# Substitutions in a helical minibinder against a Rosistilla protein

The starting design was a 76-residue helical minibinder, modelled against a carboxypeptidase regulatory-like domain-containing protein from Rosistilla.

Target sequence: MHAISHARYGLSLPVAILAICCLGCSEDGPELGAVTGTVTLDGQPLSGALVTLAPESGRSSSGRTDEAGHYELKFTFDRAGAHVGSHLVRITTAGNPESEARSEEKLPARYNSETELKAQVESGSNQLDFELTSGGAPPSKSKPAGVSSSRSSA

Starting binder: LDERINEFLDYLYNNAFDDDDMADQILDFVKDDDDDALLDRMLRMYEKKFPNSPRMIRRFRRVIREVKRRRRRRRQ

Computed backbone of the complex, before any changes:
């Protein structure tokens, strides 16, 4: 009476260990890094700016700056962070261009409609500060350079 | 409950989502609710919250209809 279901005893411990290791994989969705930071315009905190990080593929993350110019990115309403990897950065004060309550755009196009800003997001915590300027770039930034880099904007 | 919905509607209004992204955000928010009553409540709260934004209200109504369509397809 000794040859009863021996194989079942050998599987109990390995399965339990594997289940414990999978707890980290149940983070509910893609790998995200936390992103916070500040936005300034000409050295002053920029309040009410929408910061968007768009990965090469997948969902963008966004956050709006407070009165101190501080923001935190959200991946969804209930989840903070952004995809780990490279992002195109867009910063705008106008918000939704289709809204009847659309605010005035205070930033040059190089930070939003013509952005070439990149940021890297790593797992864990990321502090990404943006020190923007209102002047100094229109002559070379919108037409000569923007046209030559049209492929990267697609 | 109503406080969370109110914050979520601010989130949708103040972000520059296209219609598909907005629909995805709403689906994520209501994922455990099979009843369209929550979606209808969200629409009425949106209309009351942003009365001076008729284009955004029409857009939100359009997106709510799309969310309802997507949920029906999932049940098939």
């Amino acid at each position: 009476m000794h040859a009863i279901s021996h194989a079942r005893y050998g599987l109990s411990l390995p399965v339990a260990i594997l289940a414990i290791c999978c707890l980290g994989c149940s983070e509910d969705g893609p790998e995200l890094g936390a992103v916070t930071g500040t936005v300034t315009l000409d050295g002053q905190p920029l309040s009410g700016a929408l910061v968007t990080l768009a990965p090469e593929s997948g969902r963008s993350s966004s956050g709006r700056t407070d009165e101190a110019g501080h923001y935190e990115l959200k991946f969804t309403f209930d989840r903070a962070g952004a995809h780990v990897g490279s992002h195109l950065v867009r910063i705008t004060t106008a918000g939704n261009p289709e809204s009847e309550a659309r605010s005035e755009e205070k930033l040059p196009a190089r930070y939003n409609s013509e952005t070439e800003l990149k940021a890297q997001v790593e797992s864990g915590s990321n502090q990404l500060d943006f020190e923007l300027t209102s002047g100094g770039a229109p002559p070379s930034k919108s037409k000569p350079a923007g046209v030559s880099s049209s492929r990267s904007s697609a | 409950l109503d406080e969370r919905i109110n914050e979520f509607l601010d989130y949708l209004y103040n972000n520059a989502f296209d219609d598909d992204d907005m629909a995805d955000q709403i689906l994520d928010f209501v994922k455990d609710d099979d009843d369209d009553a929550l979606l209808d409540r969200m629409l009425r709260m949106y209309e009351k919250k942003f009365p001076n934004s008729p284009r955004m209200i029409r857009r939100f109504r359009r997106v709510i209809r799309e969310v309802k369509r997507r949920r029906r397809r999932r049940r098939q």

Binder R4, E7, F8 and Y11 in helix 1, with F29 in helix 2, surrounded target loop residue F77. Binder N14 and N15 hydrogen-bonded to target strand residues R64 and S62, respectively, while helix 4 lay against target loop E98–E100. Salt bridges joined binder R4 to target D78, binder D28 to target R59, and binder R59 to target E98.

All structures and binding outcomes were computed, and none was measured. Each variant was compared with the parent, the best design up to that point, and replaced it only if predicted to bind better.

## Y11L and M56E

Binder Y11 rested against target K74, T76 and F77, and binder M56, in helix 4, against target S99. The variant showed a large predicted loss in affinity and was discarded. It could not be placed reliably. Losing the aromatic ring or adding a carboxylate beside the acidic target loop could each have contributed.

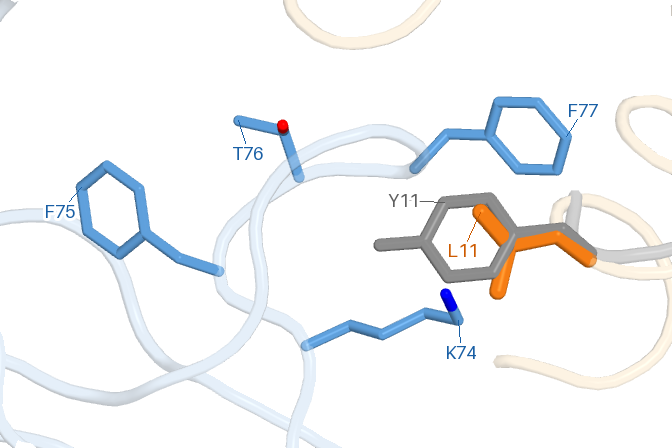
Y11L, with the variant overlaid on the parent's pose, showing the old side chain in gray, the new in orange and target K74–F77 in blue. Throughout, dashed lines are the polar contacts of just the one model drawn; some don't hold up in repeat predictions, and the text doesn't count them.

## N15H and A16D

Binder N15 hydrogen-bonded to target S62, while A16, in the following loop, grazed target L50, G95 and N96. Introducing both substitutions gave tighter predicted binding, and this variant became the parent. H15 kept the hydrogen bond and added packing against target L50 and S62, whereas D16 made only light contact. The imidazole plausibly helped by combining polarity with a flat surface, although neither substitution was tested alone.

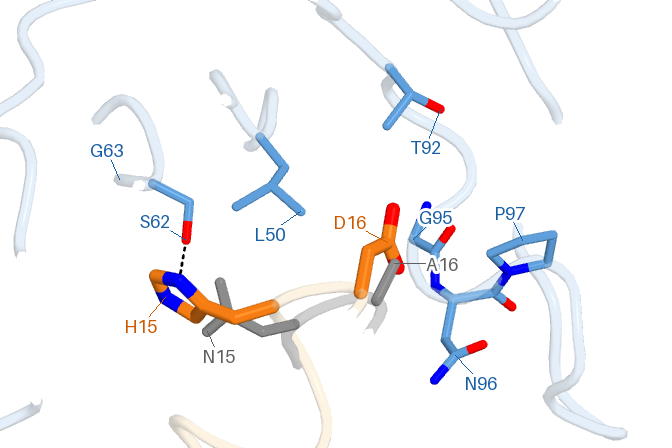
N15H and A16D near target L50, S62, G95 and N96.

## N14D

In this parent, binder N14 only brushed target L50 and R64. The variant showed essentially no change in predicted affinity and was not kept. The D14 backbone hydrogen-bonded to target R64, while binder R55 lost its backbone bond and packing with target E100, possibly offsetting that gain.

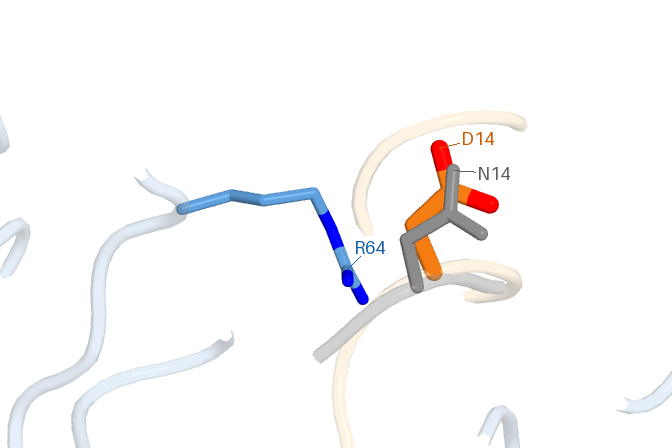
N14D beside target R64.

## R4M, Y11L, N14Q and R55K

Binder R4 and Y11 flanked target F77, with R4 also pairing with target D78. Binder N14 lay near target R64, and R55, in helix 4, engaged target E98 and E100. Modelling indicated severely impaired binding, so the parent was retained. No dependable pose emerged. Y11L was again a suspect, but its effect could not be separated from the others, including removal of the R4 charge.

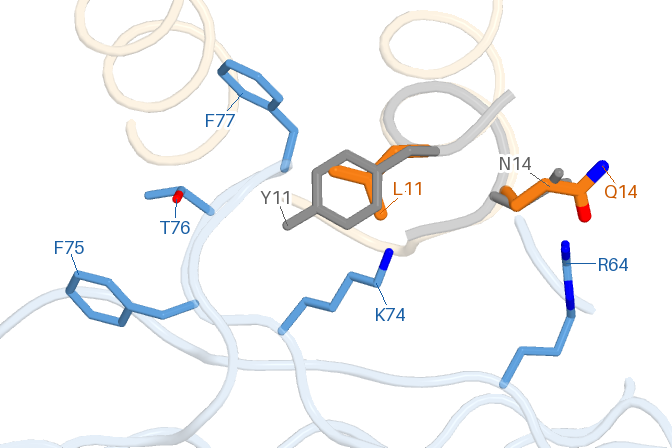
Y11L and N14Q with target R64 and K74–F77.

## D24E, Q25F, R55K and M56L

In helix 2, D24 grazed target R59, and Q25 hydrogen-bonded to the target backbone at F75 and F77. Binder R55 and M56 together covered target N96 and E98–E100. Under these substitutions, the interface was predicted to become much weaker, and none was kept.

F25 lay against target R59 instead, E24 had no steady partner, and K55 and L56 reached only target E98. Binder D28 and P54 also lost contacts, although Y13 gained some with target N96. A phenyl ring cannot reproduce glutamine's hydrogen bonds, which may explain part of the loss.

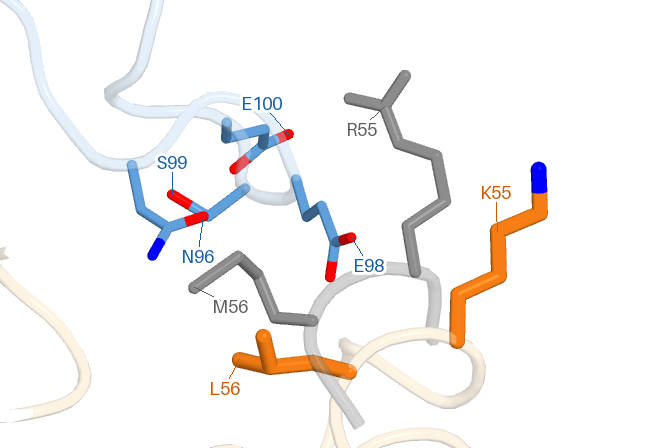
M56L and R55K with target N96 and E98–E100.

## D16S and R55I

Binder D16 lightly touched target L50, N96 and P97, while R55 bonded to the backbone of target E98 and formed a salt bridge with target E100. Adding these substitutions was expected to weaken binding, and the parent stood. S16 merely brushed target L50, and I55 made no lasting contact. Removing a positive charge beside the acidic loop was a plausible cause, though D16S may have shared responsibility.

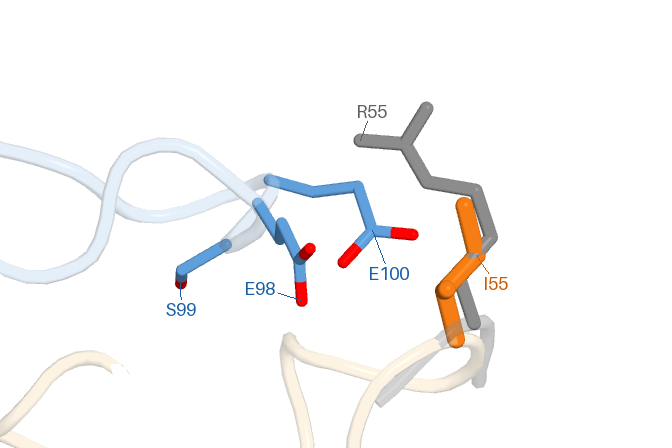
R55I beside target E98–E100.

## S53N

Binder S53, in the loop before helix 4, made marginal contact with target S99 and E100. The variant had about the same computed affinity and was set aside. N53 hydrogen-bonded to target S99, while binder H15 lost its packing against target L50. A peripheral hydrogen bond may have offered little over bonding to water.

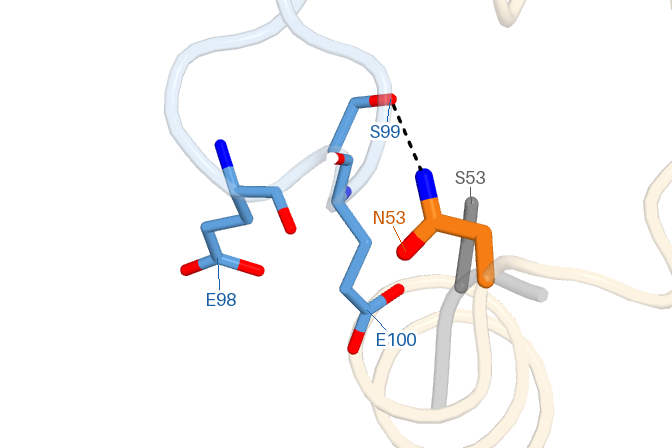
S53N beside target E98–E100.

## Y13R

Binder Y13, in helix 1, hydrogen-bonded to target S99. Introducing arginine tightened predicted binding, and the substitution was carried forward. R13 scarcely reached target S99, but binder Y11 gained a hydrogen bond to the backbone of target F77, while binder H15, D28 and P54 lost contacts. These changes did not clearly explain the gain, which might have reflected longer-range attraction to the acidic target loop.

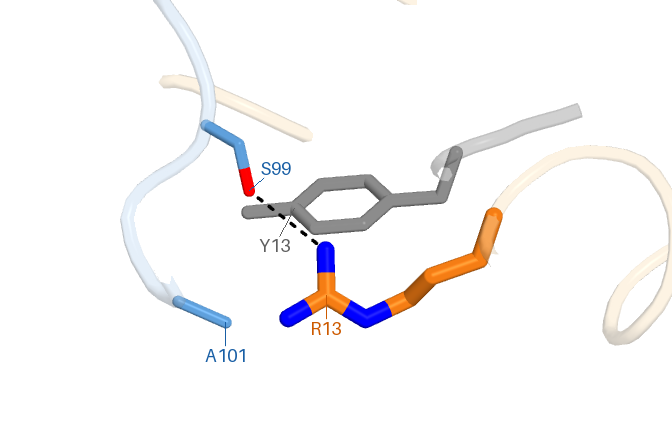
Y13R with target S99 and A101.

## F8P, Y11L, D16L and F17Y

Binder F8 and Y11 lay against target F77, and loop residue F17 grazed target S62. Binder D16 now nestled against target L50, G95 and N96, with a salt bridge to target R64 and a hydrogen bond to the N96 backbone. Relative to the parent, the variant showed a large loss of predicted affinity and was rejected. Its placement was unresolved. Proline may have distorted helix 1, compounding the removal of two aromatic rings and a carboxylate.

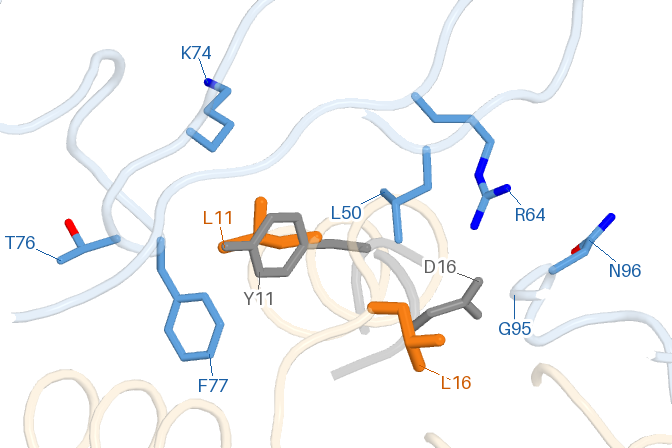
Y11L and D16L with target L50, R64, T76, F77 and N96.

## D16Y

This substitution altered only binder D16, the partner of target R64 and the N96 backbone. The calculation indicated impaired binding, so aspartate was retained. Y16 leaned on target N96 and P97 but made neither polar interaction, suggesting that a compact acidic group suited this site better than a bulky ring.

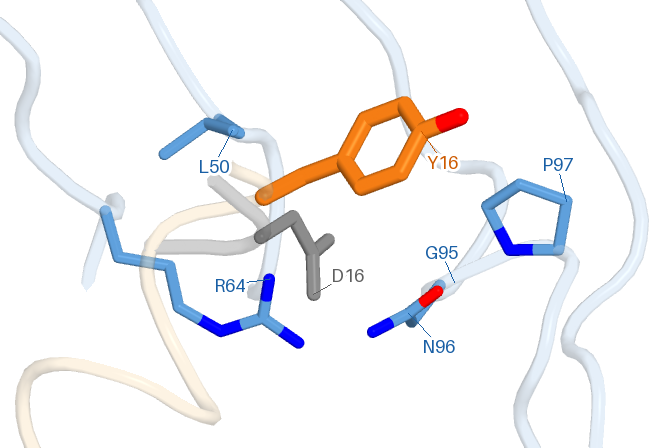
D16Y with target L50, R64 and G95–P97.

## F29L

Binder F29 met target F77 from helix 2. With leucine there, the modelled interface became much weaker, and the variant was dropped. L29 still touched F77, but hydrogen bonds from binder Y11, N14 and Q25 to target F77, R64 and F75, respectively, disappeared. New contacts by binder D21 and Q25 apparently did not compensate. The larger, flat ring probably helped seat the target loop for its other partners.

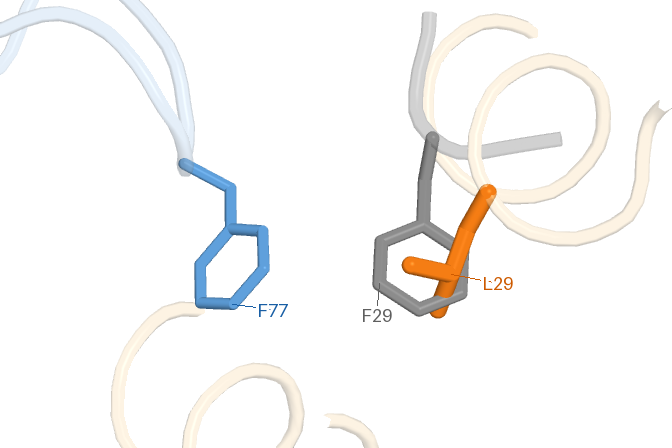
F29L beside target F77.

## Y11W and N14M

Binder Y11 contacted target K74, T76 and F77, including the F77 backbone, while the binder N14 backbone bonded to target R64. Adding these substitutions was predicted to make binding weaker, and both were discarded. M14 kept its bond and added packing against R64, but W11 lost target K74 and the hydrogen bond to F77. Tryptophan may have fitted less well than tyrosine, although its effect was not isolated.

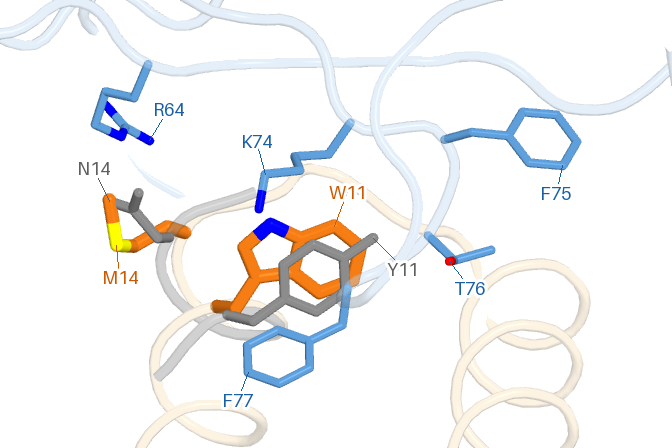
Y11W and N14M with target R64 and K74–F77.

## N14D, D19A, D32N and S53D

Binder N14 bonded to target R64, and S53 brushed target E100. Neither D19, in helix 2, nor binder loop residue D32 consistently touched the target. Predicted affinity was essentially unchanged, and the parent remained. D14 preserved the backbone bond, A19 and N32 stayed unengaged, and D53 gained packing and hydrogen bonds with target S99 and E100. Repulsion between the D53 and E100 carboxylates may have cancelled that benefit.

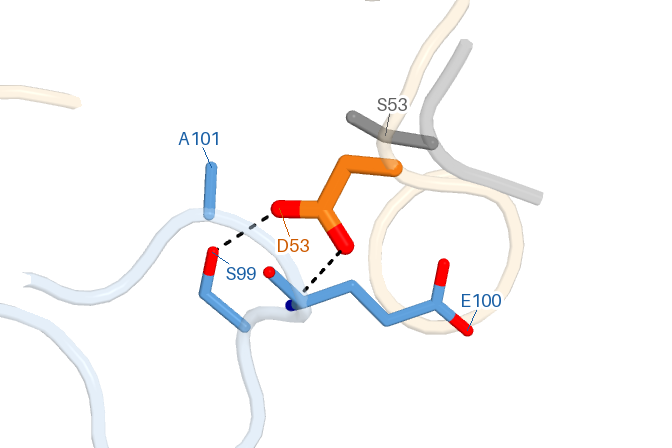
S53D with target S99–A101, with the parent overlaid on the variant's pose.

## E7K

Binder E7, in helix 1, rested against target F77. Introducing lysine produced tighter predicted binding, giving a new parent. K7 retained the packing, and a salt bridge appeared between binder D24 and target R59. The charge reversal may have suited the neighbourhood of target D78, although no direct pairing was seen.

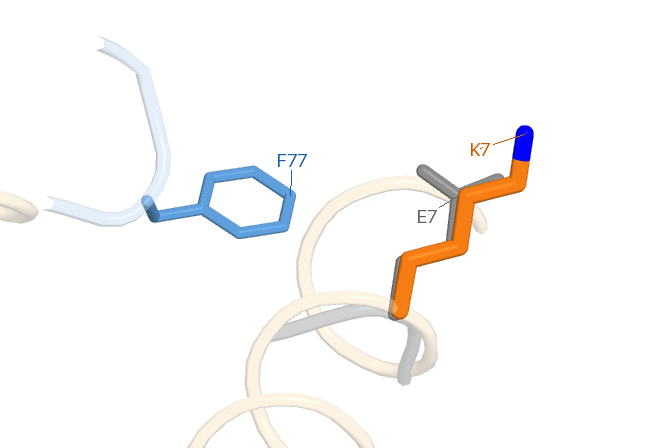
E7K beside target F77.

## F8L, Y11L, F29Y and R55K

Binder F8, Y11 and F29 enclosed target F77, whereas R55 had no persistent contact in this parent. By comparison, the variant showed a large loss of computed affinity and was not retained. No reliable complex was obtained. Altering all three aromatic residues probably disrupted the enclosure, consistent with the earlier sensitivity of F29.

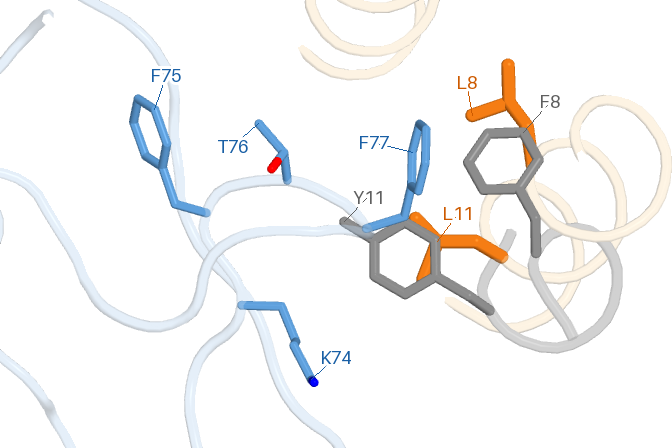
Y11L and F8L with target K74–F77.

## N6S, N14D, D28I and R59M

Binder N6, in helix 1, had no steady partner, and N14 bonded to target R64. Binder D28 touched target T76, and binder R59, in helix 4, touched target E98. Modelling indicated improved binding, and all four substitutions were kept.

S6 remained unengaged, and the other three preserved their contacts. Binder D16, P54 and M56 gained packing against target L50, E100 and N96, respectively, while binder H15 lost target K74. Isoleucine may have suited the methyl group of target T76, but no single substitution could be credited. N14D alone had been neutral in an earlier parent.

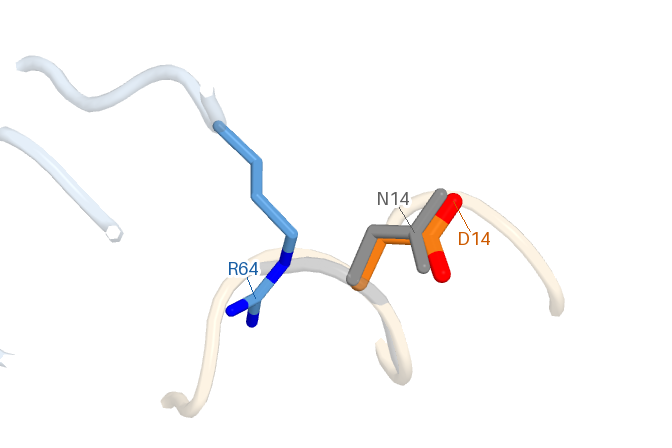
N14D beside target R64.

## The design carrying N6S, E7K, Y13R, N14D, N15H, A16D, D28I and R59M

This design was the best overall, with a confidently modelled interface and predicted binding far better than that of the starting design.

Final binder: LDERISKFLDYLRDHDFDDDDMADQILIFVKDDDDDALLDRMLRMYEKKFPNSPRMIRMFRRVIREVKRRRRRRRQ

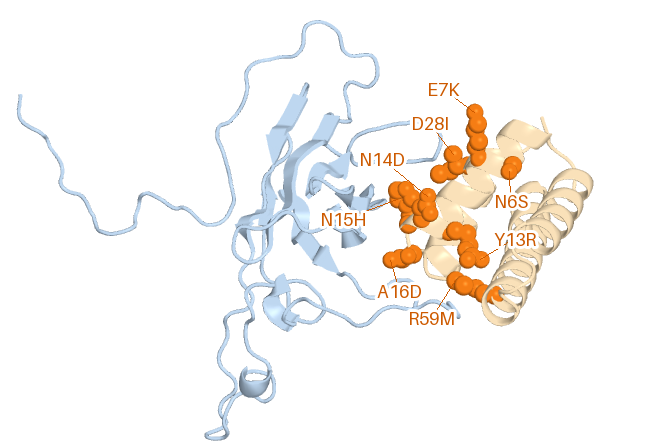
The final complex, with the target in pale blue, the binder in pale orange and the substituted side chains as orange spheres.

## What the predictions favored

The predictions favored an aromatic enclosure of target F77 by binder F8, Y11 and F29, flanked by positively charged R4 and K7. At the target strand, they favored binder H15, which packed and hydrogen-bonded at target S62, and a compact acid at binder position 16 to link target R64 with the N96 backbone.

With less direct evidence, they favored a hydrogen-bonding Q25 against the target F75 backbone, and binder R55 and M56 along target N96–E100. Binder positions 28 and 59 accepted nonpolar side chains, and position 14, which bonded through its backbone, accepted asparagine or aspartate.

The clearest substitutions to avoid were F29L and D16Y, each predicted to weaken binding on its own. Every variant containing Y11L lacked a reliable pose, although that substitution was never tested alone. Extra hydrogen bonds at binder position 53 brought no predicted benefit.